The target is a HEPN AbiU2-like domain-containing protein from Paenibacillus sp. CFBP13512.

Target sequence: MDQLFSEIRYAHDKFFVYTYLYNRFVDFPQTQEISSSFFAISMDSLQNDAIIRTAKLFDKGHKSYGTLYKLLNLMEAHLDQFGIVKDEVKDKLASHKIYYQNQEVLINNLLIWRDKHFAHPDKKYFLDKNRINLAEHAPMLVGDLPKLLKTSVEILNFYSYKLFEITYFFKDFQIEHDVDKLFMVFNQHLENN

Starting minibinder sequence: MAEEIKGWEDFIEASKKIKKLLKEIKKKRKEAETIDEIDLDDMDILEEVFYLYGIIKKFIERQ

Here is the predicted structure of the unmutated complex.
Amino acid sequence: MDQLFSEIRYAHDKFFVYTYLYNRFVDFPQTQEISSSFFAISMDSLQNDAIIRTAKLFDKGHKSYGTLYKLLNLMEAHLDQFGIVKDEVKDKLASHKIYYQNQEVLINNLLIWRDKHFAHPDKKYFLDKNRINLAEHAPMLVGDLPKLLKTSVEILNFYSYKLFEITYFFKDFQIEHDVDKLFMVFNQHLENN
Amino acid sequence: MAEEIKGWEDFIEASKKIKKLLKEIKKKRKEAETIDEIDLDDMDILEEVFYLYGIIKKFIERQ
């Protein structure tokens, strides 16, 4: 369970940094002039890594050993290990499977986004005249990824607490502080020059 | 647009595109209550702005 949480956390944290940077650059567009090429590559890398890591959580291939589907299948196969709460766990397991069934469209769109990023080695999208419109073929909102990842942690925590009394939490406030310090330094530089 | 600005006509076109893209980003954020409601594909517009700033800067430095 620690490895599965770590994969969920890495995807969530990288996407959070990506969206937080996006908002800061929209709020302070003059800072785009300081290191534009560096931030273009860095933000593209954060988005791609978050998408790839999130997609791996739902990959059904034989090489995908740490997926959320395999977690639920393993919990179903070992229901007797829950003892007196077995009937509660059985009901929750059914509802968690239904949750992911209801996310089928989002998960399929996520897999298309992953495949699109692998099929485009040149990341200069406006130069590619054959660019596929992802908004039309695989629509996703910015909020869709963190919601999926946060719900997946809640699902993981249900089983982890019942078996091991372990609950996993996201660490939020330190990343925000680091980005705010970065932009404070940028703004001080622009004001002094 | 090309990877490189070769003349002042290309510079004017790139500058106009930056202004249009920044206006589009601000409009989409104003229409959304939170960033969560923005289409993920639309966030790539900022990356295009970064790219355009880079090639404009290279052209200006060569003049």

All structures and binding outcomes described here come from computation, and none has been measured.

## Mutant 1: positions 35, 40 and 49

I35L/L40V/V49I gives a large predicted loss. In the starting binder, I35 rests on target T19 and V49 only grazes target Q32. Binder L40 lies against target F15, W113 and M140, and forms a backbone hydrogen bond with M140. The mutant cannot be placed reliably on the target. A shorter valine may underfill that hydrophobic site, but any of the substitutions could be responsible.

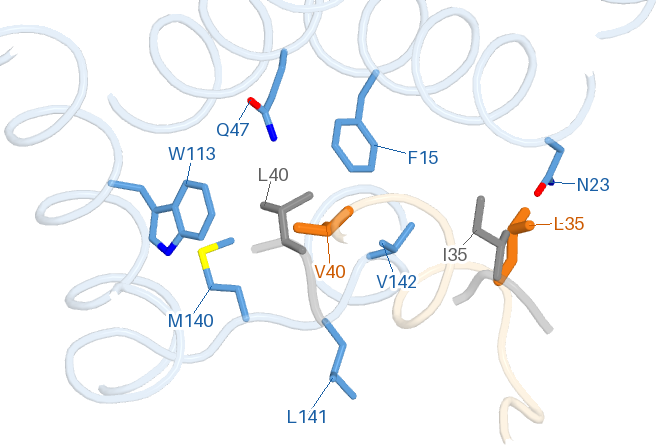
I35L and L40V are overlaid on the parent's pose near target F15, W113 and M140, with old side chains gray, new ones orange and target residues blue. Only one of the repeated predictions is pictured each time, with dashes for its possible hydrogen bonds; only those that persist from model to model count as bonds in the text.

## Mutant 2: position 50

F50L is predicted to diminish binding. The binder's F50, in helix 2, covers target F25, Q32, S36, F39 and A40. Leucine is also hydrophobic, but smaller and without the flat ring. The modelled complex becomes too uncertain to show why it fares worse in this sequence, and the starting design remains the parent.

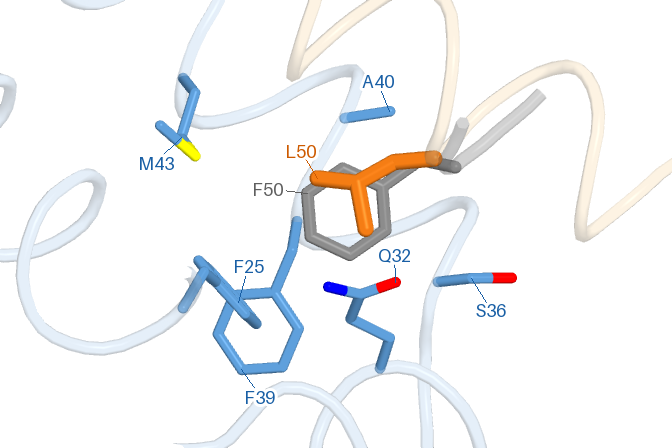
F50L is shown with target F25, Q32, S36, F39 and A40.

## Mutant 3: position 44

D44L produces a large predicted gain. The binder's aspartate hydrogen-bonds to target Q47, whereas leucine settles against target W113 and Y125. Elsewhere, binder Y51 reaches target L127 and binder K57 bonds to the backbone of target E33, while binder I38 loses its packing against target V142.

Burying a carboxylate means stripping away its water, a cost that a hydrogen bond may not repay. A nonpolar side chain probably suits these aromatic neighbors better. This mutant becomes the parent sequence.

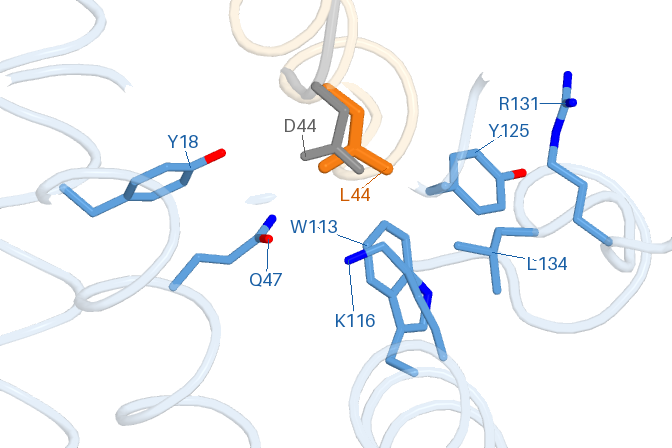
D44L is shown with target Q47, W113 and Y125.

## Mutant 4: positions 36, 47 and 53

D36E/E47Q/Y53L leaves predicted binding essentially unchanged. Binder E36 keeps the backbone hydrogen bond to target G143, an interaction that needs no particular side chain. Binder E47 sits near the like charge of target D44, while the neutral glutamine hydrogen-bonds to target Y18 and touches target Y18 and M43. At binder position 53, leucine keeps target Q32 and trades E33 for S36. The new contacts bring no net advantage, so the parent sequence stays.

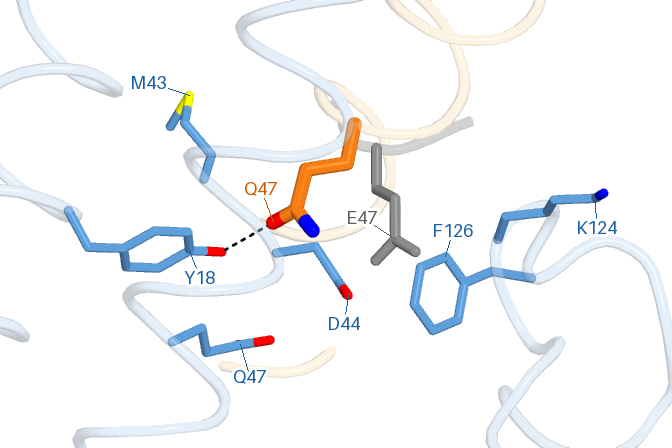
E47Q is shown with target Y18, M43 and D44.

## Mutant 5: positions 29, 39 and 50

R29W/D39I/F50H ranks far lower. In the parent, binder R29 hydrogen-bonds to target N23 and leans on V26, while binder D39 only skims target residues 140 to 142. No dependable binding arrangement emerges for the mutant. Losing the arginine's bond could hurt, as could placing a polar histidine beside target F25 and F39, but these effects cannot be separated.

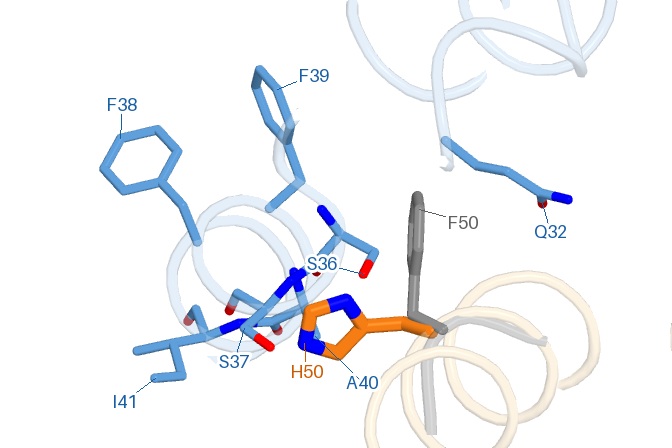
F50H is overlaid on the parent's pose near target Q32, S36, F39 and A40.

## Mutant 6: positions 43, 44 and 50

With M43I/L44N/F50L, the predicted loss is large. Binder I43 keeps the methionine's contacts with target Y18, Y22 and V142 but misses T19. Binder N44 leaves target W113 and Y125 to hydrogen-bond with target Y18 and Q47. Binder L50 meets the same residues as the phenylalanine and adds a backbone bond to target S36.

The contacts that binder Y51 and K57 gained in mutant 3 also disappear. The result fits a preference for nonpolar packing at position 44, though it does not isolate that position.

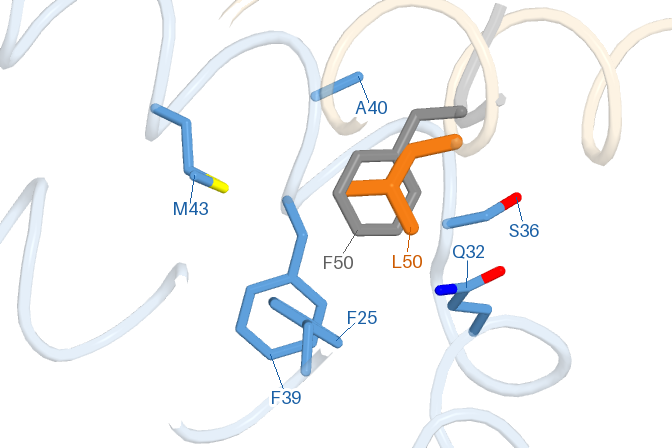
F50L is shown among target F25, Q32, S36, F39 and A40.

## Mutant 7: position 38

I38M is predicted to diminish binding sharply. This binder loop residue keeps its backbone hydrogen bond to target V142, and the methionine adds contact with target Y22. Farther off, binder D41 and I45 meet target R131, while binder E3 and Y51 lose target L127. The local contacts do not account for so large a drop, and the parent keeps I38.

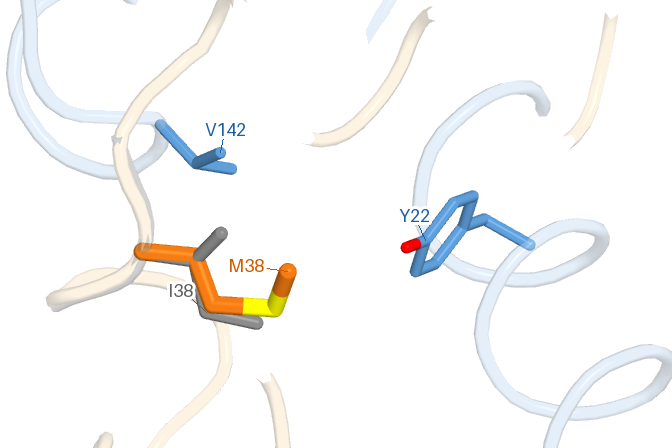
I38M is shown with target Y22 and V142.

## Mutant 8: positions 40, 44 and 50

L40V/L44V/F50Y also ranks far lower, and its position on the target is unresolved. Both of these binder leucines touch target W113 in the parent. Valine has less reach and favors helices less, so it may weaken that packing. Tyrosine meanwhile brings a hydroxyl to the site beside target F39 and A40. No single substitution can be blamed.

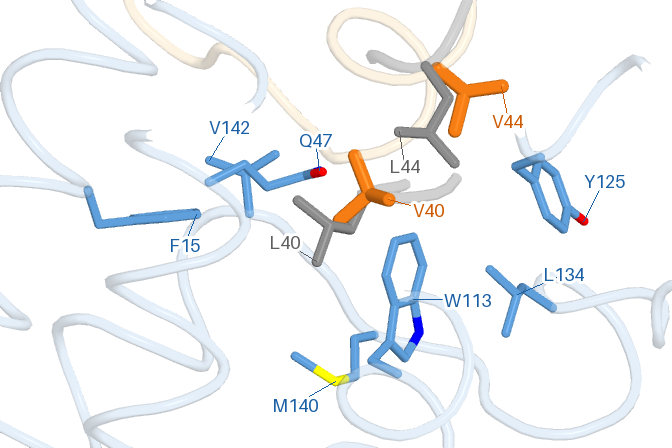
L40V and L44V are overlaid on the parent's pose near target F15, W113, Y125 and M140.

## Mutant 9: positions 47, 50 and 53

E47Q/F50L/Y53L is predicted to boost binding. Binder Q47 removes the charge near target D44, hydrogen-bonds to target Y18 and nestles against target Y18 and M43. Binder L50 keeps the phenylalanine's partners, and the backbones of binder L50 and G54 both bond to target S36. Binder L53 retains target Q32 but lets go of E33.

F50L alone was a predicted loss in the starting design, and the other two substitutions made no difference alongside D36E. Their value therefore seems to depend on context, perhaps because the smaller side chains together let helix 2 approach target S36. All three enter the parent sequence.

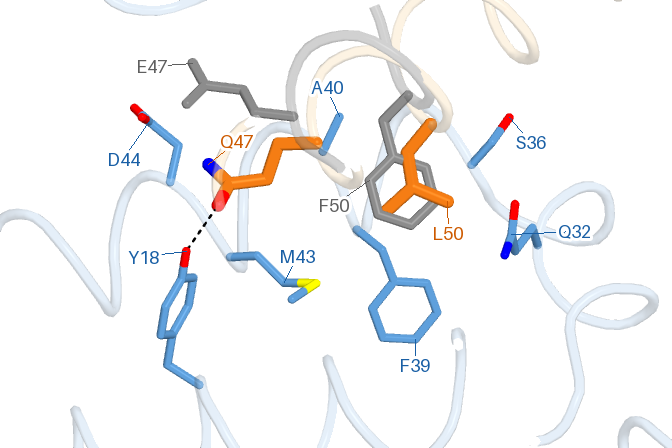
F50L and E47Q are shown with target Y18, S36, F39, M43 and D44.

## Mutant 10: position 38

I38L ranks about level with the parent. Like the earlier methionine, binder L38 keeps the backbone bond to target V142 and reaches target Y22. Binder I25 slips away from target V26. Such similar local contacts cannot explain why leucine is tolerated and methionine is not, and the two are tested in different parents. I38 stays.

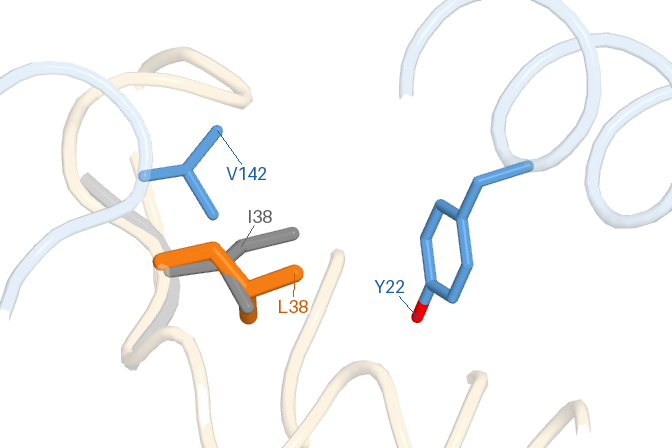
I38L is shown beside target Y22 and V142.

## Mutant 11: positions 29, 43 and 52

R29H/M43S/L52I brings a large predicted loss, with no trustworthy model of the complex. In the parent, binder R29 touches target V26 and forms a salt bridge with D27. Binder M43 lies among target Y18, T19, Y22 and V142, and binder L52 has no consistent partner. A small polar serine would plausibly leave the methionine's site empty, although the shorter, mostly neutral histidine may also contribute.

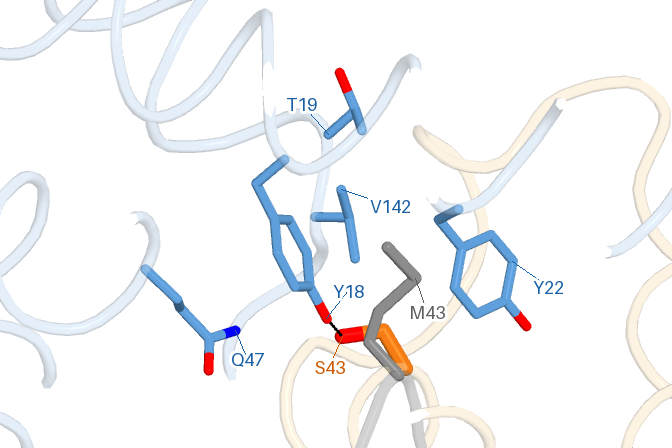
M43S is shown with target Y18, T19, Y22 and V142.

## Mutant 12: position 41

D41G makes no appreciable difference to predicted binding. The binder's aspartate touches target W113, R131, L134 and A135, while glycine only brushes W113 and R131. Target D128 gains a salt bridge with binder K17 but also an unfavorable neighbor in binder E48. Despite its contacts, the aspartate apparently contributes little on balance. The parent sequence is unchanged.

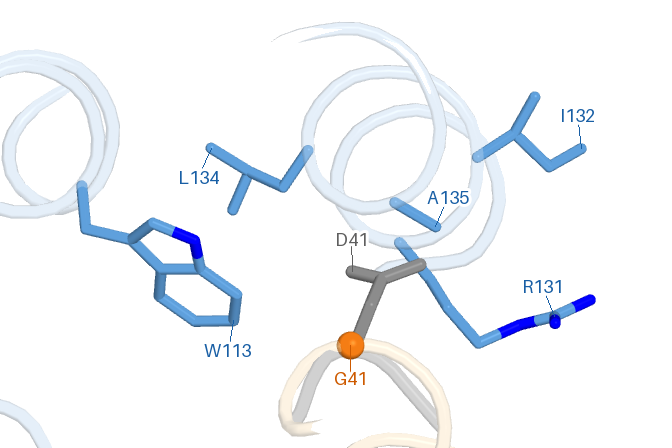
D41G is shown with target W113, R131, L134 and A135.

## Mutant 13: positions 22, 35 and 39

L22Q/I35V/D39R yields a predicted gain. Binder Q22 hydrogen-bonds to target Q32, which the leucine only grazes. Binder V35 keeps target Y22 and picks up N23, giving up T19 and V142. Binder R39 bonds to the backbone of target A135, where the aspartate makes only glancing contact. Binder L46 gains target M43, binder L50 loses target F25, and binder K17 and E48 again approach target D128.

Glutamine and arginine can donate hydrogen bonds that the old side chains cannot, which may explain the improvement, though neither is tested alone. This mutant becomes the parent sequence.

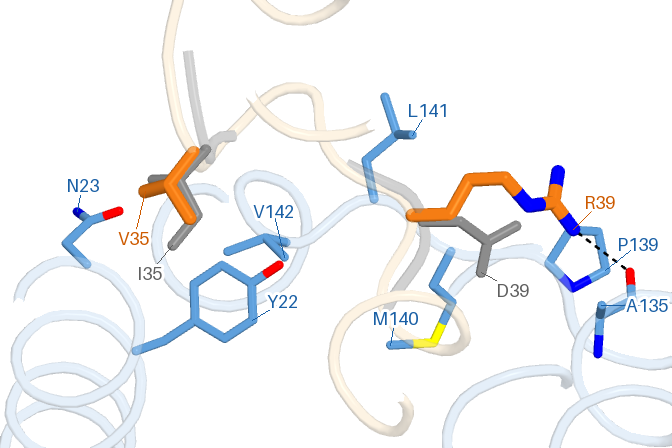
I35V and D39R are shown with target Y22, N23, A135 and V142.

## Mutant 14: position 51

Y51F is neutral in predicted binding. By this stage the binder's tyrosine has only slight contact with target A40, and phenylalanine behaves the same way. The hydroxyl appears dispensable, but removing it offers no benefit, so Y51 remains.

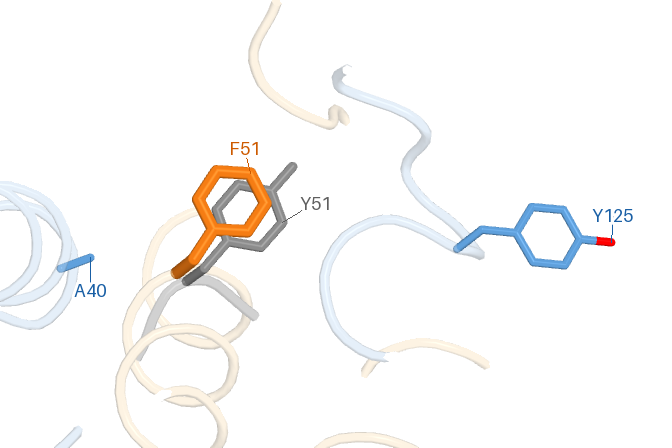
Y51F is shown with target A40 and Y125.

## Mutant 15: positions 39, 40 and 44

R39A/L40M/L44Y ranks far lower and has no well-defined placement on the target. Alanine cannot make the side-chain bond from binder R39 to target A135. The other substitutions reshape the binder's contact with target W113, where L40 sits beside L44, which now also touches target R131. A flexible methionine or bulky tyrosine may fit poorly there, but the cause is not isolated.

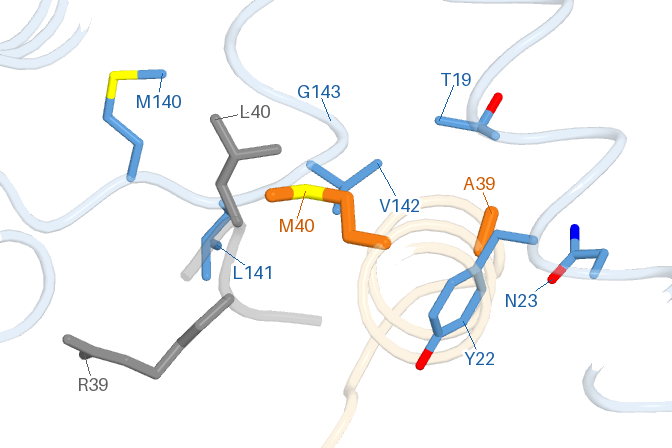
L40M and R39A are overlaid on the parent's pose near target M140, L141 and V142.

## The resulting design

The best design is mutant 13, which carries L22Q/I35V/D39R/D44L/E47Q/F50L/Y53L. It ranks far higher than the start, and its interface is modelled with confidence.

Final sequence: MAEEIKGWEDFIEASKKIKKLQKEIKKKRKEAETVDEIRLDDMLILQEVLYLLGIIKKFIERQ

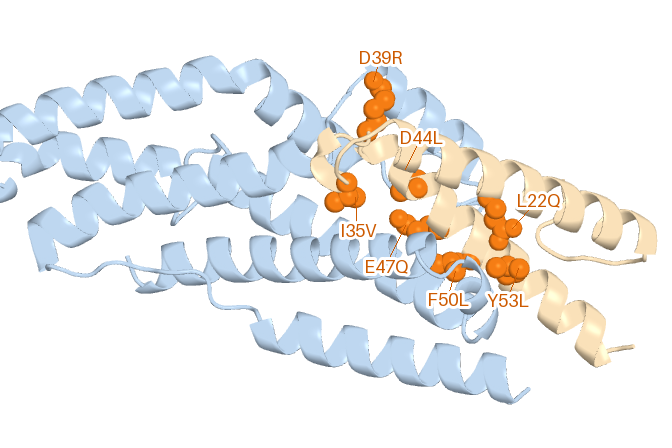
The final complex shows the target in pale blue and the binder in pale orange, with side chains that differ from the start as orange spheres.

## What this target wants

The predictions favor a hydrophobic face on binder helix 2. The clearest evidence is for leucine over aspartate at position 44, against target W113. Binder L40 lies against target F15, W113 and M140, and binder M43 against target Y18, Y22 and V142. Every mutant replacing one of these leucines or the methionine ranks far lower, although each carries other substitutions too. Binder position 50, beside target F39 and A40, takes phenylalanine or leucine, with leucine favored only together with Q47 and L53.

Around this core, the favored design uses polar side chains with partners in reach: binder Q47 to target Y18, binder Q22 to target Q32, and binder R39 to the backbone of target A135. Backbone hydrogen bonds from binder positions 36, 38 and 40 hold target G143, V142 and M140. Binder positions 41 and 51 tolerate the substitutions tried.

The predictions argue against methionine at binder position 38 and, less directly, against shortening the side chains at 40, 43 and 44 or making them polar. Extra contacts alone are no assurance of a predicted gain, so each substitution needs to be judged in the sequence that will carry it.